# Reading an antibody interface with a BrnT family toxin

The target is a BrnT family toxin: MIKLIIKRIIWLEEFIEKIYLKHNVKQKEVYEILFGNTLYRFVEKGHRKNENIFVGLGKTPNERYLIVFFVYKKDGSVLVISARDMTKKEKKHYDNEK

The starting binder is an antibody Fv: VH: QVQLVQSGGGVVQPRRSLRLSCAASGFTLSDFYMHWVRQAPGKGLEWVAVIKDKSGEKYYADSVKGRFTVSRDNSKNTLYLQMNSLRAEDTSVYYCARLSLYDIEHLELAERLDTWGQGTLVTVSS VL: QPVLTQPPSASGSPGQRVTISCSGSSSNIGSNDVNWYQQLPGTAPKLLIYSNNNRPSGVPDRFSGSKSGTSASLAISGLQSEDEAVYYCAASDDSLPEAVVFGGGTKLTVL

Here is the predicted structure of the unmutated complex.
């Protein structure tokens, strides 16, 4: 299981609006995922040194299955790129990985 | 840049053991699922084993279960396949391969073996 | 262990279009995405198509894939002599999702 030390989330206002309007996901739910019991997966290296792209898969306390795409910076900062409900395929993967 | 370089093959007698190595460069091995896939002479591809990323959970094909062990050494960024109690039917070219889970271009799950080693021949012959 | 069914061979002339079929079941192709791998003579397999119809960087757009129900197809247009290879379809099966189920392979000959 990947362990990330996440110190803070950097929010760009446009992504807050996009995530809420497009996916009905609130900032609170993203915090619940990223600071909860979450399955982290490395995706690829970022364009900048010390920045990598990850996904976080988890359930909110209200049993909502979410996937969060984010840039992880070496200083423990996270920039959230997107957050949405898991697809059926993603839930199947998550349940297999716990 | 991303590369898998294999070693450790050869000719061995039945019931003997052999360890295959697969050295990764350009990425951190423990960030990805790593697979072993084999190909008997003149035959198709057969999945052998997987070790998951950080968890290190392992799964095996029934044909090798109990005899083969996949492992990794993160300090050397190297994947291993320990093959015990070798049989003639284990004769194959063995490939290591890296599984990518997510497609950042499409922001979706897209499991695929995107990088393969060059292959290592194992011949089990008396 | 489940297997995917491919024709053992296919052929075409340069410039033609050829298709290679791949047949599975509801627990593999029916429920999971299909990838295609190309194996040139004497080399390791190479990812050719993933997620049914996506091409990795460096794969020409004359290669395309499709999936319908429990079957998948690889199409190669503008066939070239260097396309002579063995082509494998692959998918997960729900009985062991961590594994990869391969087709038997199709040897493509360019006439």
């Amino acid at each position: 299981m990947i362990k990330l030390i996440i110190k803070r989330i950097i929010w760009l206002e446009e992504f807050i609006e996009k995530i809420y309007l497009k996916h009905n996901v609130k900032q609170k739910e993203v915090y619940e995922i990223l600071f909860g019991n979450t399955l982290y997966r490395f995706v690829e290296k970022g364009h900048r040194k010390n920045e990598n792209i990850f996904v976080g898969l988890g359930k909110t306390p209200n049993e909502r299955y979410l996937i969060v795409f984010f840039v992880y910076k070496k200083d423990g900062s996270v920039l959230v790129i997107s957050a949405r409900d898991m697809t059926k395929k993603e839930k199947k993967h998550y349940d297999n990985e716990k | 840049q991303v590369q898998l370089v294999q070693s450790g093959g050869g000719v061995v007698q039945p019931r003997r053991s052999l360890r295959l190595s697969c050295a990764a460069s350009g990425f951190t091995l423990s960030d990805f699922y790593m697979h072993w896939v084999r190909q008997a002479p003149g035959k198709g591809l057969e999945w052998v084993a997987v070790i998951k990323d950080k968890s290190g959970e392992k799964y095996y094909a029934d044909s090798v279960k109990g005899r083969f062990t996949v492992s990794r050494d993160n300090s050397k960024n190297t994947l291993y396949l320990q093959m015990n109690s070798l049989r003639a039917e284990d004769t194959s070219v063995y490939y290591c391969a890296r599984l990518s889970l997510y497609d950042i271009e499409h922001l979706e799950l897209a499991e695929r073996l995107d990088t393969w080693g060059q292959g290592t021949l194992v011949t089990v012959s008396s | 262990q489940p297997v995917l069914t491919q024709p053992p061979s296919a052929s075409g002339s340069p410039g033609q279009r050829v298709t290679i079929s791949c047949s599975g079941s509801s627990s593999n192709i029916g429920s999971n995405d299909v990838n295609w791998y190309q194996q040139l003579p004497g080399t390791a397999p190479k990812l050719l198509i993933y997620s049914n119809n996506n091409r990795p960087s460096g794969v020409p757009d004359r290669f395309s894939g499709s999936k319908s129900g429990t079957s998948a197809s690889l199409a190669i247009s503008g066939l070239q002599s260097e396309d002579e290879a063995v082509y494998y379809c692959a998918a997960s099966d729900d009985s062991l999702p961590e594994a990869v189920v391969f087709g038997g392979g199709t040897k493509l000959t360019v006439l």

The site spans target strands bearing R41, F42 and a hydrophobic patch around V43, V55, I67 and F69, a charged helical stretch from K89 to E97, and the N-terminal M1 and I2. Binder residues are called heavy or light and are numbered sequentially along each chain, not by an antibody scheme. All structures and binding changes here are computed, and none has been checked by measurement.

## 1. Heavy L109V

Heavy L109 in CDR-H3 lies against target K89, E90 and H93, with a backbone hydrogen bond to K89. What follows from L to V at position 109?

Computed binding goes down, and the start remains the working design. The variant cannot be placed reliably on the target, so we can only suspect that valine lacks the reach.

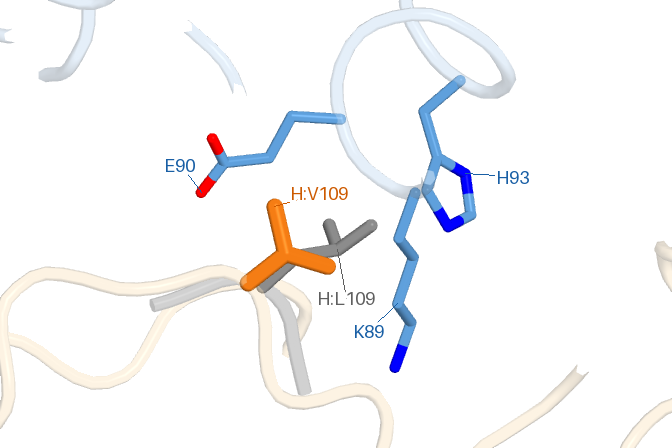
Heavy L109V near target K89, E90 and H93, with the old side chain gray, the new one orange and target residues blue. Only one of the repeated predictions is pictured each time, with dashes for its possible hydrogen bonds; the text follows the consensus of the predictions, so the two can differ.

## 2. Heavy K54N

Heavy K54 in CDR-H2 touches target M1 and I2. Does K to N at position 54 matter?

The score is about level, and the mutation is not kept. Asparagine touches both residues too, suggesting that lysine's charge contributes little.

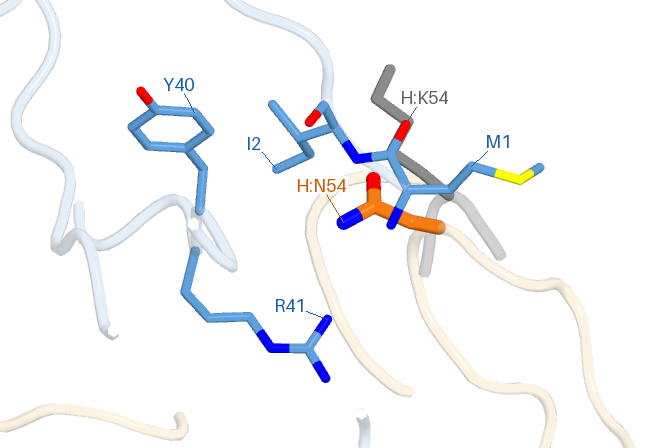
Heavy K54N beside target M1, I2, Y40 and R41.

## 3. Heavy D31N, K54N and E111I

Heavy D31 rests on target F42, heavy K54 meets M1 and I2, and heavy E111 grazes H93. What if we combine D to N at position 31, K to N at 54 and E to I at 111?

This variant is predicted to bind far more tightly and becomes the working design. The mutated positions keep their partners except M1, and light S31 gains a backbone hydrogen bond to target K92. Shedding two acidic groups may lower the cost of excluding water, but no single mutation can take the credit.

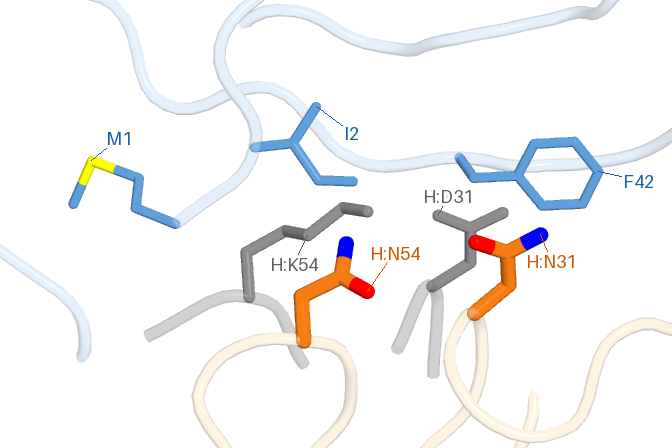
Heavy K54N and D31N with target M1, I2 and F42.

## 4. Heavy N31H, F32L and L109Y

Heavy N31 and F32 both contact target F42, while heavy L109 holds target K89, E90 and H93. How do N to H at position 31, F to L at 32 and L to Y at 109 fare together?

They are inferior by the score and are dropped. Histidine adds target I2 and F54, but tyrosine loses the backbone bonds to K89 and E90, and light S31 and N32 release target K92. A loosened hold on the helix may outweigh the gains.

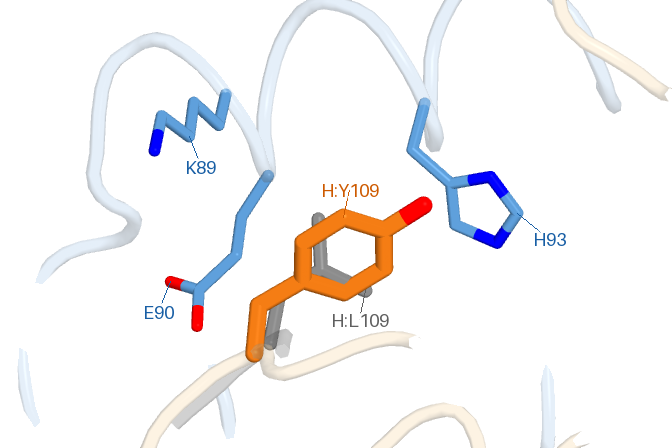
Heavy L109Y beside target K89, E90 and H93.

## 5. Heavy N31I

Heavy N31 sits against the ring of target F42. What does a hydrophobic mutation, N to I at position 31, do?

Computed binding falls sharply, so asparagine stays. Isoleucine touches target I2 as well as F42, but among other shifts, heavy Y102 leaves target R41 and heavy L109 loses its backbone bond to E90. The branched side chain may nudge the binder out of register.

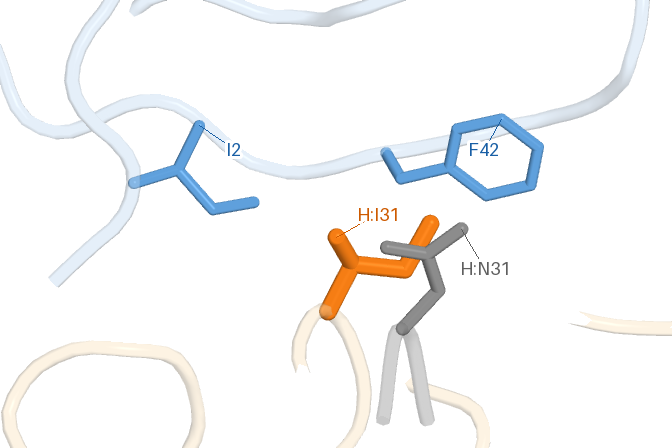
Heavy N31I with target I2 and F42.

## 6. Heavy I104V

Heavy I104 in CDR-H3 meets target V43, E44 and I53. Is I to V at position 104 felt?

Predicted binding hardly moves, and isoleucine is retained. Valine reaches the same residues, so the extra carbon appears dispensable.

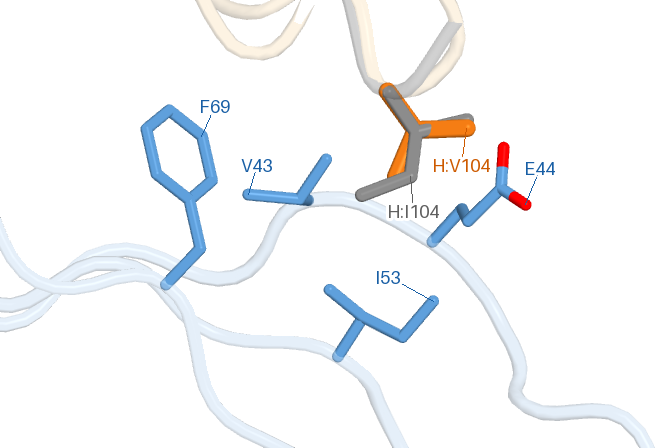
Heavy I104V among target V43, E44, I53 and F69.

## 7. Heavy L113F

Heavy L113, near the base of CDR-H3, has no lasting contact with the target. What comes of L to F at position 113?

Computed binding goes up, and the mutation joins the working design. Phenylalanine makes no steady contact either, so the contacts do not explain the gain. It may support the loop from within.

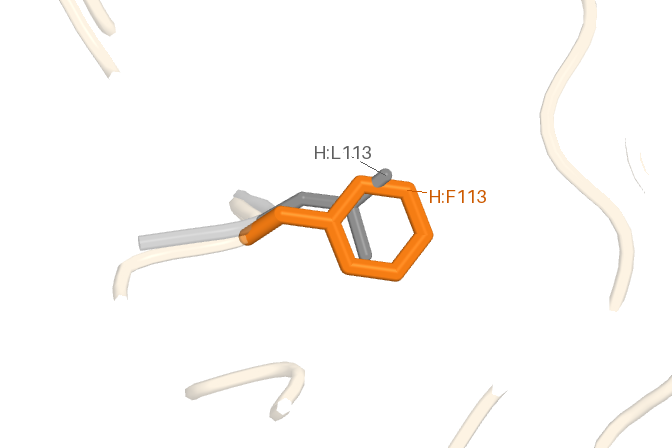
Heavy L113F, with no target residue near enough to draw.

## 8. Light P97L

Light P97 in CDR-L3 just brushes target N96. How does P to L at position 97 turn out?

The score is essentially unchanged, and proline stays. Leucine has no stable target contact, and light D33 stops pressing against target K89, apparently at little cost.

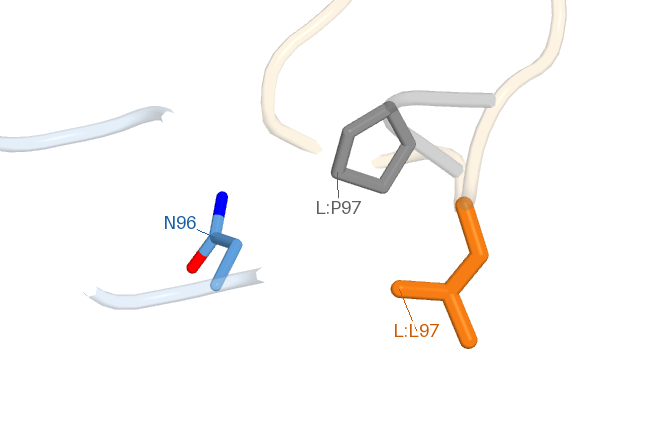
Light P97L near target N96.

## 9. Heavy N31D and L101T, light D94E

Heavy N31 touches target F42, heavy L101 spans target R41 and H93, and light D94 forms a salt bridge with target K92. What about N to D at heavy position 31, L to T at heavy 101 and D to E at light 94?

The variant is predicted to bind much more weakly and is discarded. The F42 contact and salt bridge survive, but threonine misses H93, and heavy Y102 and L109 lose links to target R41 and E90, respectively. The smaller, polar residue at 101 or the restored charge at 31 could be responsible, though neither is isolated.

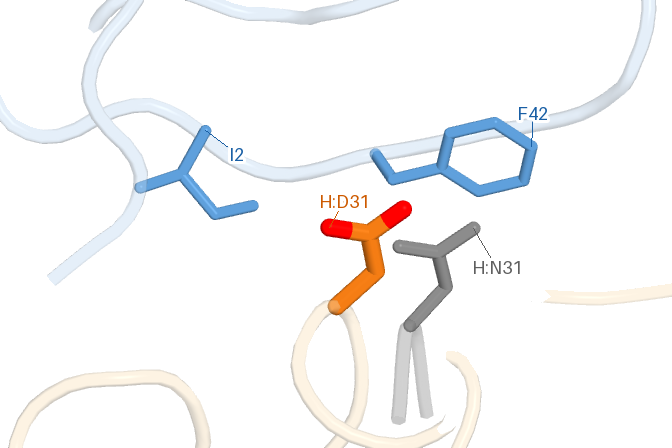
Heavy N31D beside target I2 and F42.

## 10. Heavy F32V, light D94N and E98D

Heavy F32 contacts target F42, light D94 pairs with target K92, and light E98 hydrogen-bonds to target N96 near the like-charged E97. Where do F to V at heavy position 32, D to N at light 94 and E to D at light 98 lead?

The set is far inferior by the score and is left behind. Valine still meets F42, but the salt bridge becomes a hydrogen bond, and aspartate loses N96 while remaining near E97. Several losses plausibly add up.

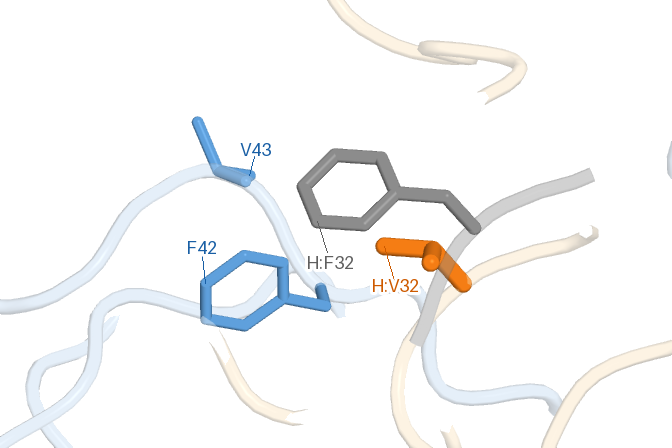
Heavy F32V with target F42 and V43.

## 11. Heavy Y33I

Heavy Y33 lies along target R41 and hydrogen-bonds to it and to E97. What happens with Y to I at position 33?

Computed binding goes down, so tyrosine remains. Isoleucine only skims R41, probably because it lacks both the ring's reach and the bridging hydroxyl.

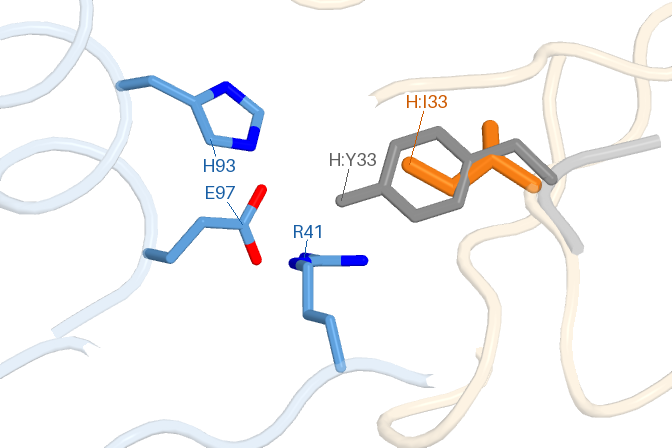
Heavy Y33I near target R41, H93 and E97.

## 12. Heavy G26T

Heavy G26 makes glancing contact with target K45. Does G to T at position 26 shift anything?

Predicted binding is much the same, and glycine is kept. Threonine gains a backbone hydrogen bond to K45, which at the rim may merely replace one to water.

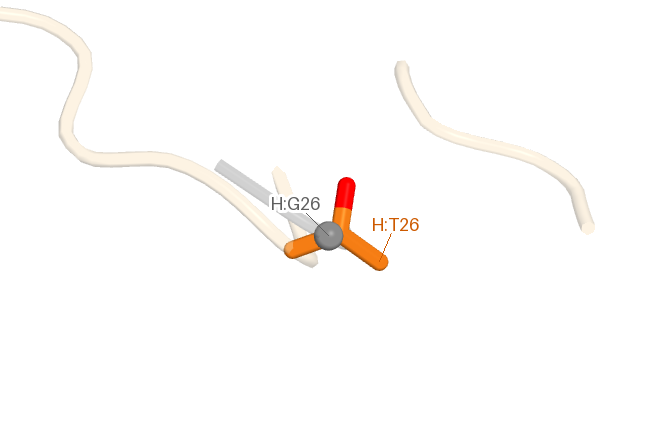
Heavy G26T, with no target residue within drawing range.

## 13. Heavy Y102R

Heavy Y102 in CDR-H3 nestles among target R41, V43, V55, I67 and F69. How is Y to R at position 102 received?

It is far inferior by the score and is rejected. No dependable bound structure emerges, but a positive charge would likely be costly among hydrophobic residues and another arginine.

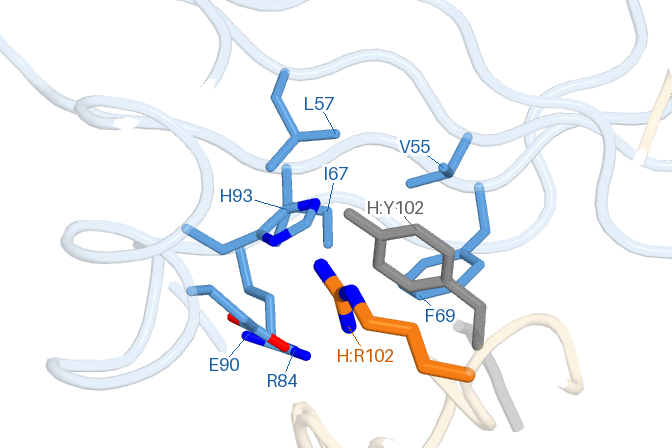
Heavy Y102R laid onto the earlier design's pose, with target V55, L57, I67, F69, R84, E90 and H93.

## 14. Heavy D53W

Heavy D53 in CDR-H2 forms a salt bridge with target R41. What does D to W at position 53 bring?

Computed binding drops steeply, and aspartate stays. Tryptophan leans on target I2 and R41, but the salt bridge disappears, as does the hydrogen bond from heavy Y33 to R41. Added surface seems a poor substitute for charge pairing.

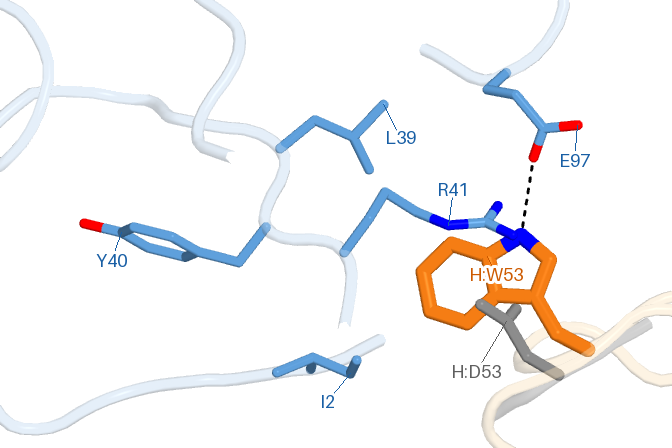
Heavy D53W among target I2, L39, Y40, R41 and E97.

## 15. Heavy F32L

Heavy F32 sits against target F42. What does F to L at position 32 do by itself?

The variant is predicted to bind far more weakly and is set aside. Leucine still touches F42, yet heavy Y102 loses target R41 and heavy L109 its backbone bond to E90. The aromatic ring may help seat the whole binder, consistent with the earlier leucine and valine combinations.

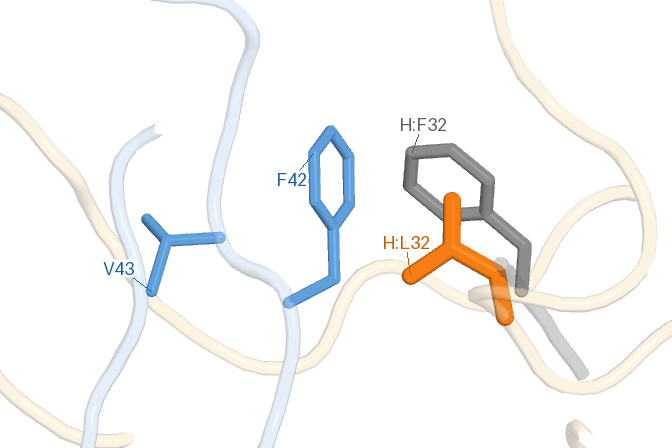
Heavy F32L beside target F42 and V43.

## 16. Heavy Y102F

Heavy Y102 contacts target R41, V43, V55, I67 and F69. What if Y to F at position 102 removes just its hydroxyl?

The variant is superior by the score and becomes the working design. Phenylalanine keeps those contacts and adds target L57. Taken with arginine's result, this suggests that the patch prefers a nonpolar ring to a polar or charged group.

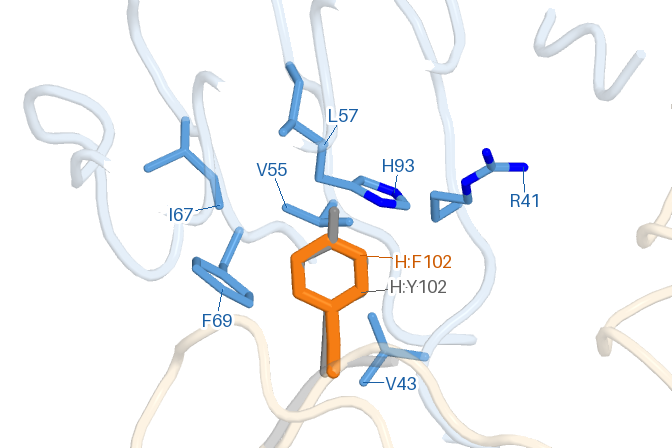
Heavy Y102F among target R41, V43, V55, L57, I67, F69 and H93.

## 17. Heavy D53Y and L107H, light S31D

Heavy D53 pairs with target R41, heavy L107 touches target F69 and makes a backbone bond to R84, and light S31 makes one to target K92. What results from D to Y at heavy position 53, L to H at heavy 107 and S to D at light 31?

Computed binding goes far down, and none is kept. Both backbone bonds persist, histidine adds target S82, and tyrosine hydrogen-bonds to target R41 and the Y40 backbone. As with tryptophan, the missing salt bridge is a suspect, although the other mutations may contribute.

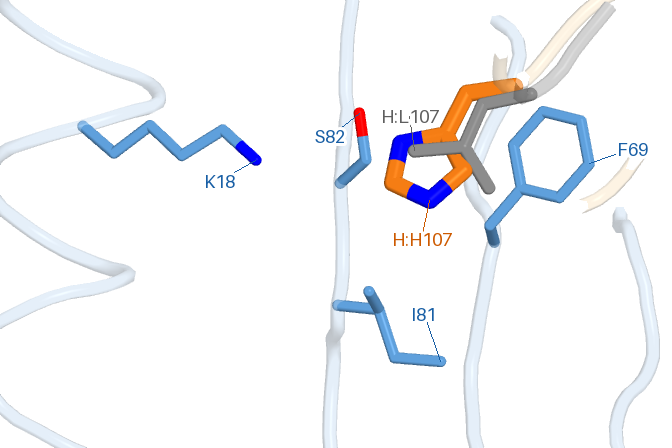
Heavy L107H with target K18, F69, I81 and S82.

## 18. Heavy S30I and H106R, light L96R

Heavy S30, heavy H106 and light L96 all lack persistent target contacts. What should we expect from S to I at heavy position 30, H to R at heavy 106 and L to R at light 96?

The score holds about steady, and the working design is unchanged. The new residues also find no lasting partner, while heavy F102 loses touch with target L57.

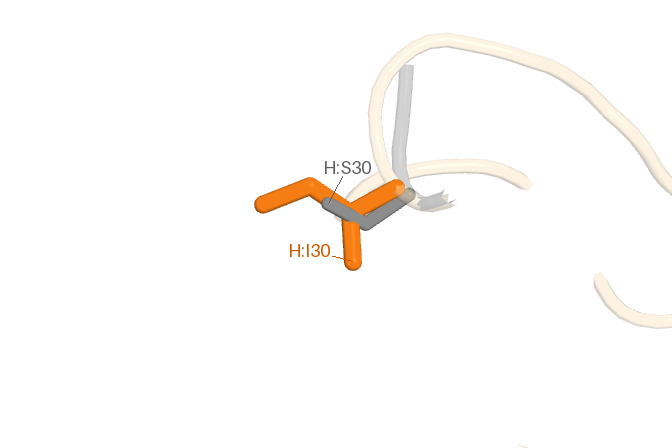
Heavy S30I, with no target residue close enough to show.

## What this target wants

The best design comes from variant 16. It carries heavy D31N, K54N, Y102F, E111I and L113F, has a confidently modelled interface, and is predicted to bind far more tightly than the start.

Its sequence is: VH: QVQLVQSGGGVVQPRRSLRLSCAASGFTLSNFYMHWVRQAPGKGLEWVAVIKDNSGEKYYADSVKGRFTVSRDNSKNTLYLQMNSLRAEDTSVYYCARLSLFDIEHLELAIRFDTWGQGTLVTVSS VL: QPVLTQPPSASGSPGQRVTISCSGSSSNIGSNDVNWYQQLPGTAPKLLIYSNNNRPSGVPDRFSGSKSGTSASLAISGLQSEDEAVYYCAASDDSLPEAVVFGGGTKLTVL

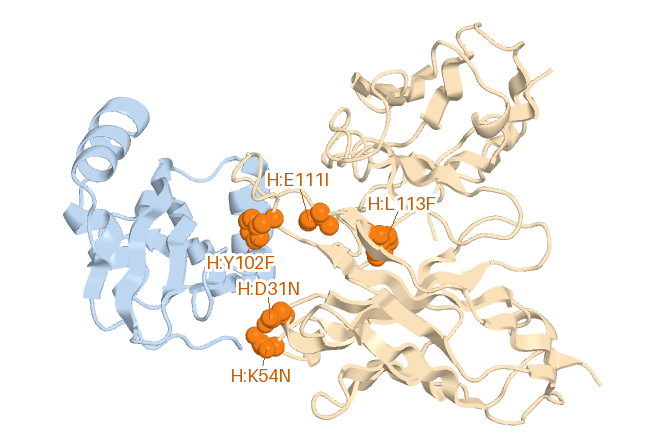
The final complex, with the target pale blue, the binder pale orange and side chains that differ from the start as orange spheres.

On the target's strands, the predictions favor phenylalanine at heavy 102 for the hydrophobic patch, phenylalanine at heavy 32 and asparagine at heavy 31 beside F42, and heavy D53 and Y33 as polar partners for R41. Along the target's helix, they favor leucines at heavy 101 and 109, with acidic light D33 and D94 facing K89 and K92, although of these only 109 is mutated alone. Phenylalanine at heavy 113 helps without steady contact, while isoleucine at heavy 111 is supported only as part of a combination.

Heavy 26, 54 and 104 and light 97 tolerate the mutations tried. The predictions argue against arginine at heavy 102, isoleucine at heavy 31, a shorter side chain at heavy 109, losing the rings at heavy 32 or 33, and trading the heavy 53 salt bridge for aromatic bulk.